# Editing a nanobody against a WD40 repeat protein

The target was a WD40 repeat domain-containing protein from Actinomycetes.

Target sequence: MNGRTMVVAVGADNALHRWDLTTQEPIGAPMTGHTDRIQTLGTATVAGRAIAVTGSDDATTRVWDLASGHQIGDPITGHHLQMVTETAGTPVAVTASEDGIRVWDLTLATR

Starting nanobody, numbered sequentially along the chain: QVQLVESGGGLVQAGGTLKLSCAASGSISGLLIMAWYRQAPGKQRELVASIWRRGRTRYADSVKGRFTISKDNAENTLYLRMNSLKPEDTAVYYCKALRKTGYDLNYYWGQGTQVTVSS

Every structure and every verdict on binding here came from computational prediction, not measurement.

## 1. I33V

The starting nanobody served as the first template. Its Ile33, in CDR1, packed against the target's Ser97 and Glu98. Shortening it to valine was predicted to impair binding. Val33 still reached Glu98 but lost Ser97, which the binder's Trp52 now touched instead. Isoleucine's extra carbon probably filled this space better.

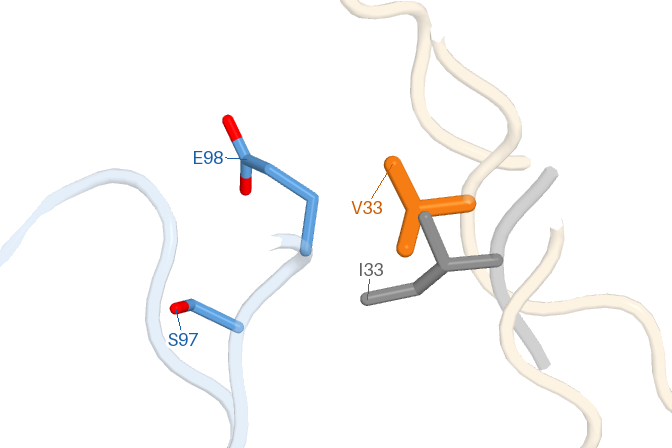
I33V beside target Ser97 and Glu98, with the old side chain gray, the new one orange and target residues blue. Here and below, any dashes link polar atoms that lie close in one sampled model; the text counts only contacts that most of the models share.

## 2. L32I/L105K

Binder Leu32, in CDR1, rested on the target's His80, while Leu105, in CDR3, lay against its Gln82. The pair of edits was predicted to destabilize the complex severely, and no reliable pose emerged. Moving a branch point or putting a charge into a packing site could each have been costly, but the two effects could not be separated.

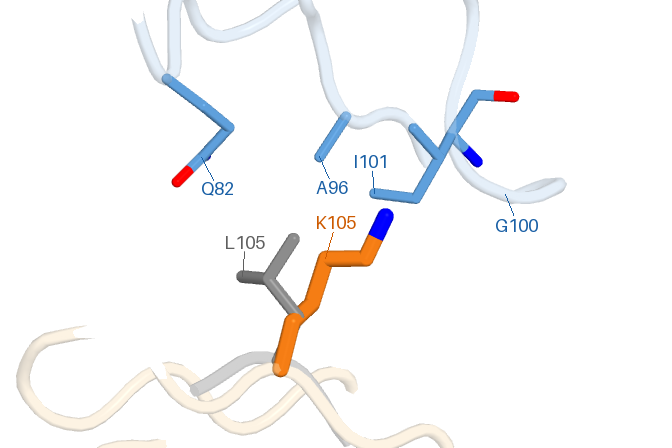
L105K overlaid on the template's pose, with target Gln82, Ala96, Gly100 and Ile101.

## 3. R58L/L98Y

In CDR2, Arg58 packed on the target's Gly78 and formed a salt bridge with its Glu98. The binder's own residue 98, a CDR3 leucine, only grazed target Ala96 and Ser97. This variant was expected to hurt badly, and it could not be placed with confidence. Leucine cannot form a salt bridge, which offered one explanation, although the bulkier tyrosine may have contributed.

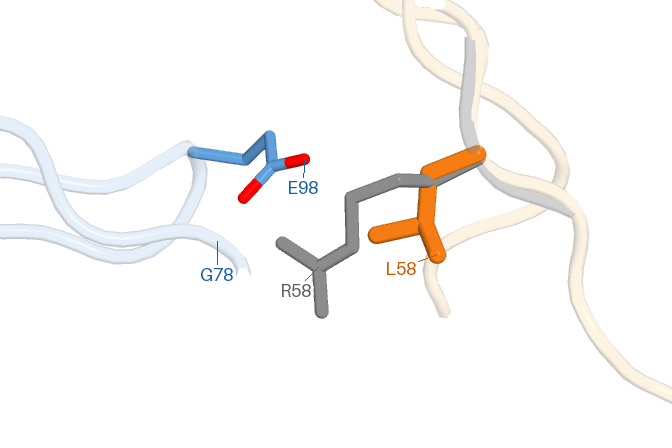
R58L overlaid on the template's pose, with target Gly78 and Glu98.

## 4. R58H/L98A

The same two binder positions changed again: Arg58, the charged partner of target Glu98, became histidine, and the lightly engaged Leu98 became alanine. A large impairment of binding was predicted, again without a dependable pose. Histidine is shorter than arginine and mostly neutral, so it probably could not sustain the bridge. The alanine's share remained unknown.

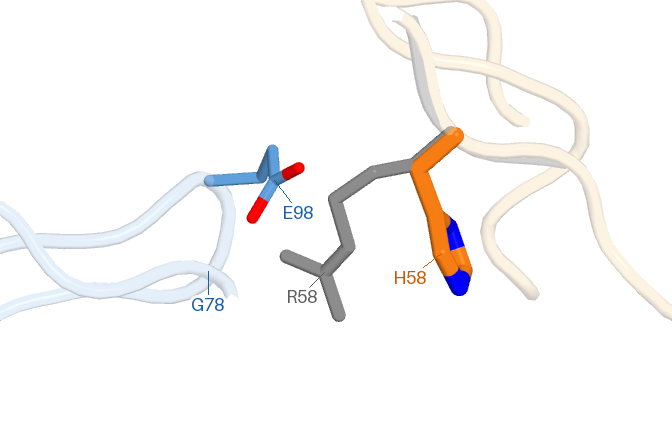
R58H overlaid on the template's pose, with target Gly78 and Glu98.

## 5. L98R

Here binder Leu98, which brushed the target's Ala96 and Ser97, was edited alone. Arginine was predicted to destabilize the complex greatly, leaving its arrangement uncertain. So slight a contact hardly explained the result. A long, charged side chain may have been difficult to accommodate here, or may have disturbed the shape of CDR3.

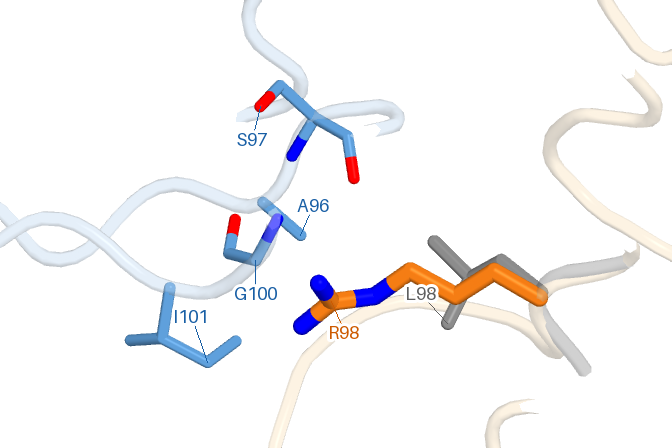
L98R overlaid on the template's pose, with target Ala96, Ser97, Gly100 and Ile101.

## 6. Y107A

Tyr107, in CDR3, hydrogen-bonded to the backbone of target Ser97 and Gly100 and packed against Glu98 and Gly100. Cutting it back to alanine was expected to hurt a great deal. No trustworthy pose remained. The edit removed both ring and hydroxyl, and with them, presumably, an anchor on this turn of the target chain.

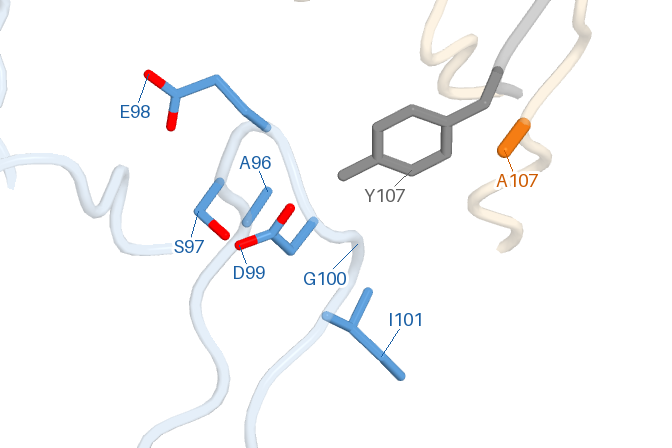
Y107A with the target stretch from Ala96 to Ile101.

## 7. S50R/Y103Q

Ser50, in CDR2, sat against the target's Glu98 and hydrogen-bonded to it, whereas Tyr103, in CDR3, skimmed target Gln82 and Met83. Together the edits were predicted to impair binding sharply, and the partners found no convincing fit. Arginine complements glutamate in charge, but it may have been too large for a space occupied by serine. Losing the tyrosine ring could also have mattered.

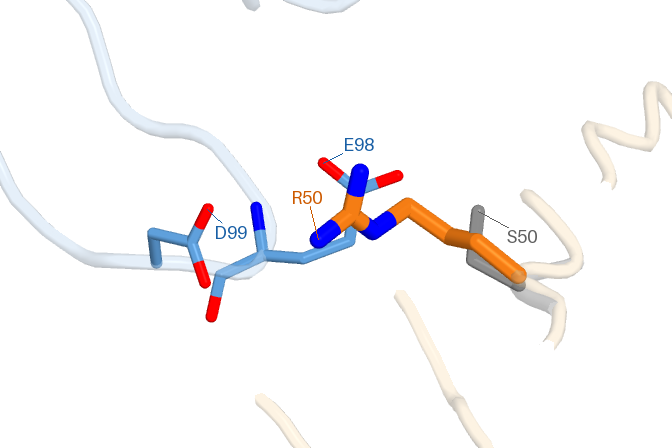
S50R overlaid on the template's pose, with target Glu98 and Asp99.

## 8. A35Y/L105Y

Tyrosines replaced Ala35, a CDR1 residue just within reach of target Glu98, and Leu105, which packed on target Gln82. The prediction was a heavily destabilized complex with no settled pose. Several binder side chains already surrounded Glu98, so a ring at position 35 may have crowded them, though neither edit was tested alone.

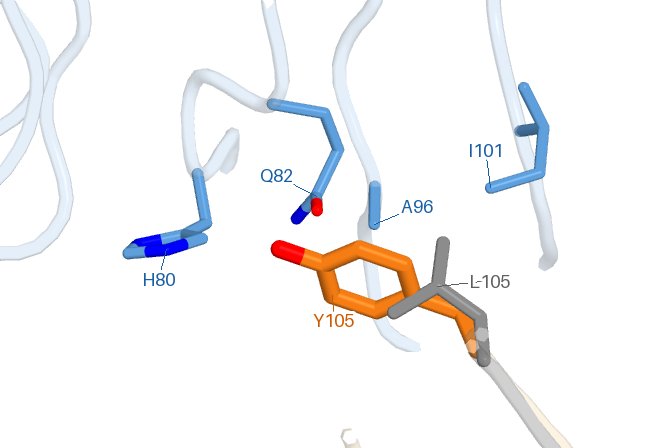
L105Y overlaid on the template's pose, with target His80, Gln82, Ala96 and Ile101.

## 9. W52L

Trp52, in CDR2, spread across the target's Ala59, Gly78, His79 and His80. With leucine in its place, binding was predicted to be far weaker, and the model gave no credible pose. Hydrophobicity alone seemed insufficient: tryptophan's broad, flat ring could cover a surface that leucine probably could not span.

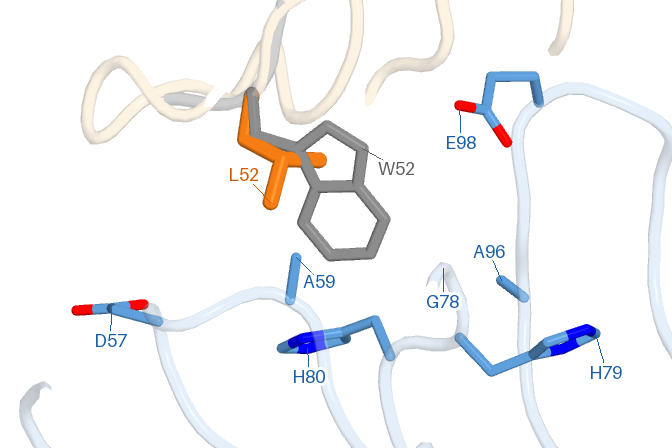
W52L overlaid on the template's pose, with target residues including Ala59, Gly78, His79 and His80.

## 10. S29A/K100R

Ser29, in CDR1, had no lasting contact with the target. The binder's Lys100, in CDR3, packed on target His80 and hydrogen-bonded to Gln82. This variant was predicted to stabilize the complex, and it became the template.

Ala29 also stayed clear of the target, while Arg100 hydrogen-bonded to target Thr40 and Gln82 and packed on the latter. Elsewhere in the binder, Trp52 gained a hydrogen bond to Glu98 and the Gly102 backbone gained one to Gln82, although Tyr107 stopped packing on Glu98. Arginine's additional donors may have helped, but an indirect effect of Ala29 on CDR1 was also possible.

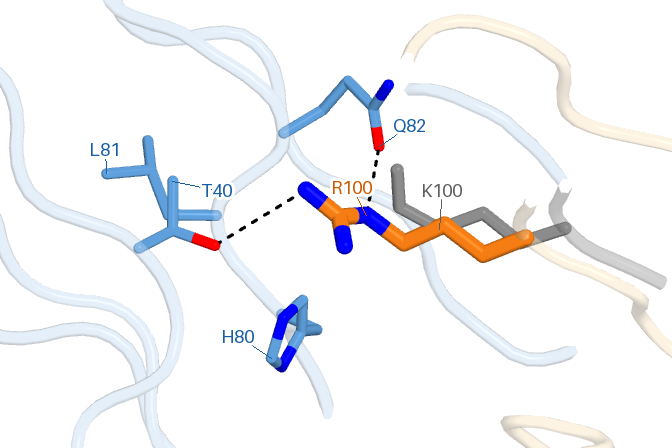
K100R with target Thr40, His80, Leu81 and Gln82.

## 11. R56V

In the new template, CDR2's Arg56 hydrogen-bonded to the target's Thr35 and packed on its Asp58. Valine was predicted to improve binding, so this edit joined S29A/K100R in the template.

Val56 packed on both Asp58 and Ala59. The bond to Thr35 disappeared, as did the one between binder Arg100 and target Thr40. A compact nonpolar group probably suited the surface by Ala59 better than a long, flexible one. Despite the nearby acid, Arg56 had formed no salt bridge, so its charge may have contributed little.

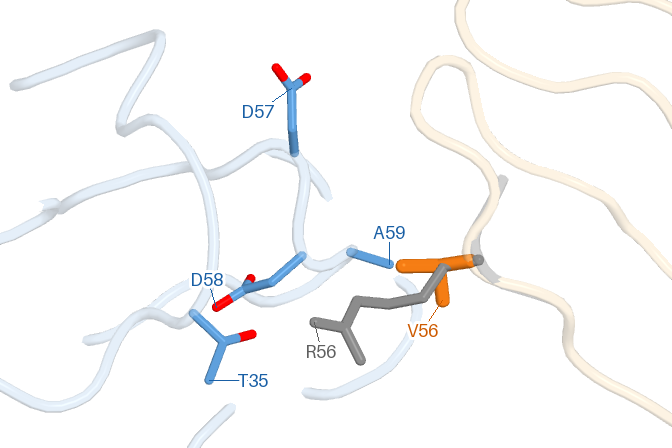
R56V with target Thr35, Asp57, Asp58 and Ala59.

## 12. L105F

Binder Leu105 now packed on target Gln82 and Ala96. Enlarging it to phenylalanine was expected to hurt. The ring kept both contacts and added Ile101, but the binder's Arg100 no longer packed on Gln82, and Gly102 lost its backbone bond to that residue. The extra bulk may have nudged CDR3 out of its preferred fit.

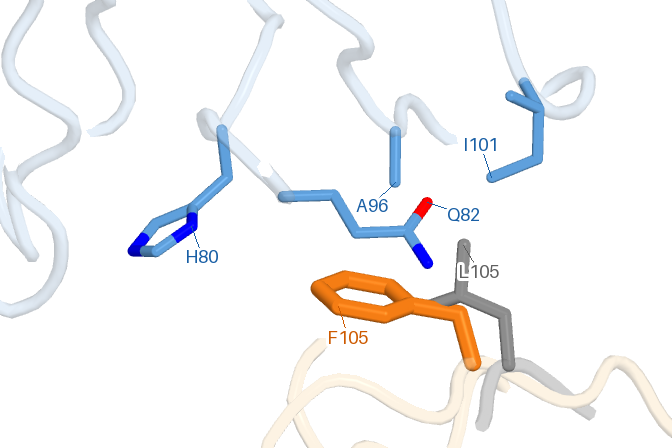
L105F with target His80, Gln82, Ala96 and Ile101.

## 13. Y107F

This edit removed only the hydroxyl from binder Tyr107, which bonded to the backbone of target Ser97 and Gly100 and packed on Gly100. It was predicted to destabilize the complex strongly.

Phe107 retained the packing but made neither hydrogen bond. Binder Leu105 picked up target Ile101, while Gly102 lost its bond to Gln82. Since the ring was still present, the hydroxyl appeared to supply much of tyrosine's value.

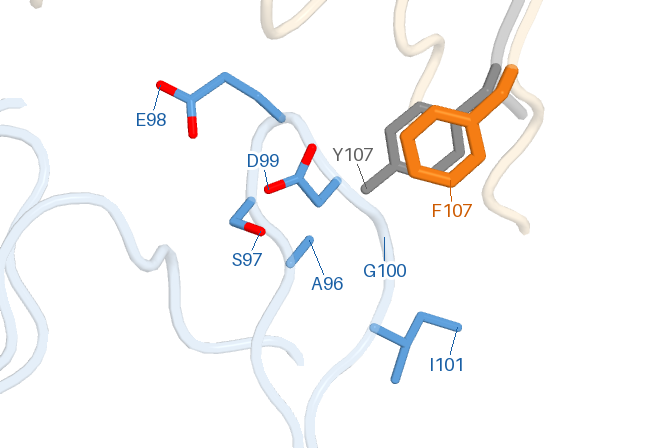
Y107F with the target stretch from Ala96 to Ile101.

## 14. R58H

Histidine was now tried by itself at binder Arg58, which lay on target Gly78 and paired with Glu98. Predicted binding was greatly impaired, with no well-defined pose. In this template, then, the edit did its damage without any change at binder position 98. Together with variants 3 and 4, it suggested that the site needed arginine's reach and positive charge.

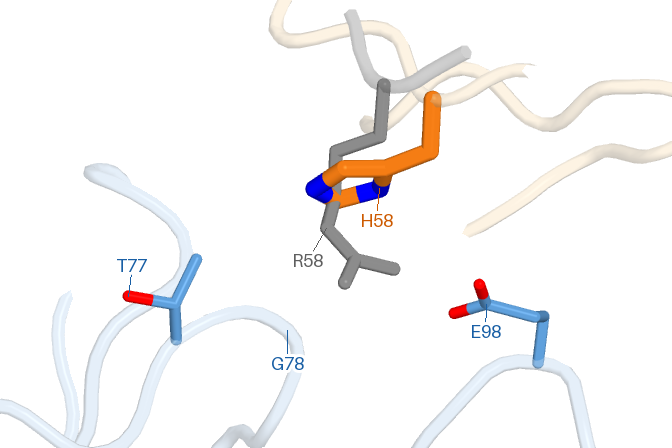
R58H with target Thr77, Gly78 and Glu98.

## 15. I33H

Binder Ile33, still packed against target Ser97 and Glu98, was exchanged for histidine. The edit was expected to hurt severely, and the nanobody could not be positioned reliably. Both a smaller aliphatic group and a polar ring had now fallen short, pointing to a snug site matched to isoleucine's shape.

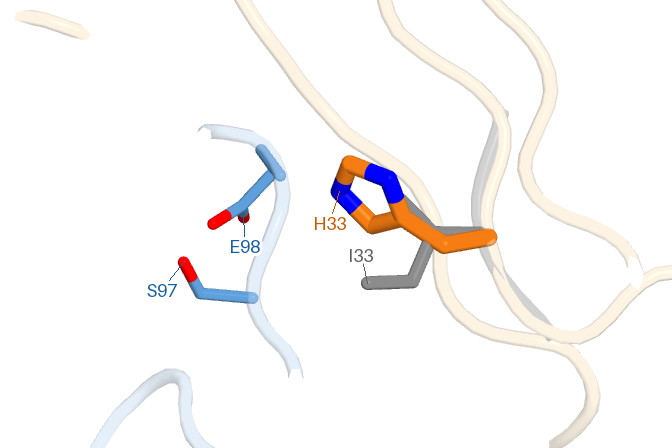
I33H overlaid on the template's pose, with target Ser97 and Glu98.

## 16. K96S/Y107R

Both of these CDR3 residues held the target's backbone by hydrogen bonds, Lys96 at Glu98 and Tyr107 at Ser97 and Gly100. Replacing them was predicted to destabilize the complex considerably.

Ser96 made no persistent contact, and Arg107 merely packed on target Asp99, without a salt bridge. As with Y107F, binder Leu105 gained Ile101 and Gly102 lost its bond to Gln82. The missing bonds to the target's backbone were the likely cause. Losing tyrosine had been costly before, so the importance of Lys96 remained unresolved.

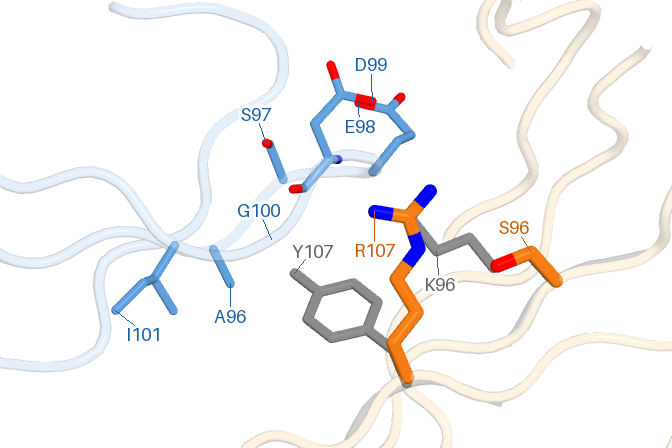
K96S/Y107R with the target stretch from Ala96 to Ile101.

## 17. R100G

The binder's Arg100 packed on target His80 and Gln82 and hydrogen-bonded to Gln82. Removing its side chain was predicted to leave binding essentially unchanged, and the template kept arginine.

Gly100 scarcely reached Gln82. The binder also lost the contacts of Trp52 with His80, Gly102 with Gln82, and Leu105 with Ala96. The contacts did not explain why these losses were tolerated. The result cautioned against crediting arginine for the gain in variant 10, or blaming other setbacks on the Gly102 bond alone.

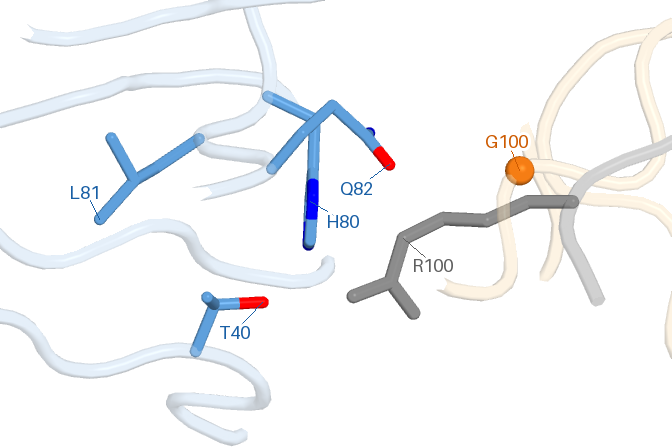
R100G with target Thr40, His80, Leu81 and Gln82.

## 18. L32F/L98Y

Aromatic residues replaced binder Leu32, which rested on target His80, and binder Leu98, at the fringe of target Ala96 and Ser97. The combination was predicted to impair binding and was not kept.

Phe32 stayed on His80, while Tyr98 hydrogen-bonded to Gln82 and packed on Ala96. Binder Arg53 and Arg100 gained hydrogen bonds to target Gln39 and Thr40, respectively. However, the binder's Ile33 lost Glu98, Gly102 lost Gln82, and Leu105 lost Ala96. One or both rings may have shifted the binder enough to trade close packing for less useful polar contacts.

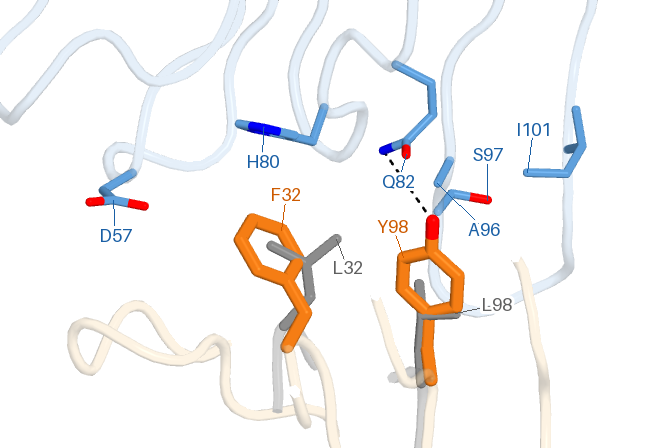
L32F/L98Y with target Asp57, His80, Gln82, Ala96, Ser97 and Ile101.

## What this target favored in a binder

The best design was variant 11, carrying S29A/R56V/K100R. It had a confidently modelled interface and was predicted to bind far better than the starting nanobody.

Final sequence: QVQLVESGGGLVQAGGTLKLSCAASGSIAGLLIMAWYRQAPGKQRELVASIWRRGVTRYADSVKGRFTISKDNAENTLYLRMNSLKPEDTAVYYCKALRRTGYDLNYYWGQGTQVTVSS

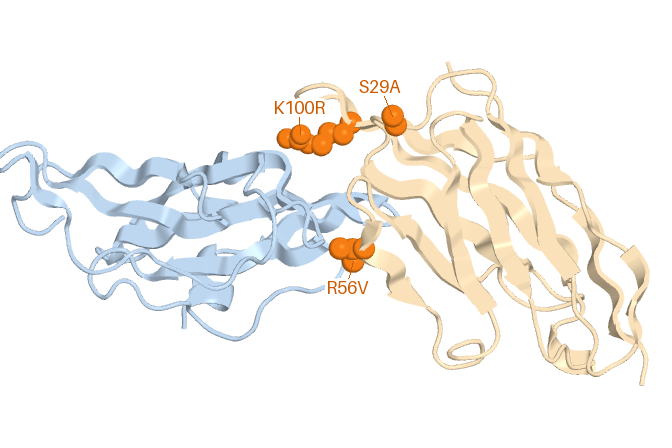
The final complex, with the target pale blue, the binder pale orange and the side chains that differ from the start as orange spheres.

The predictions favored a binder built around the target's loop residue Glu98. That meant a long, positive Arg58 for the salt bridge, a closely fitting Ile33, and a broad Trp52 that also covered target Ala59 and Gly78 to His80. Tyr107 needed its hydroxyl to hold the target backbone at Ser97 and Gly100. Binder Ser50 and Lys96, along with framework Tyr37 and Leu47, also contacted Glu98, though none was tested alone. Nor were Arg53 and Arg54, which paired with target Asp57 and Asp36.

At the edges, the predictions preferred compact valine at binder position 56 and leucine over phenylalanine at 105, while position 100 accepted either arginine or glycine. They argued against arginine at binder position 98, against trimming the anchoring side chains, and against adding bulk simply to gain contacts.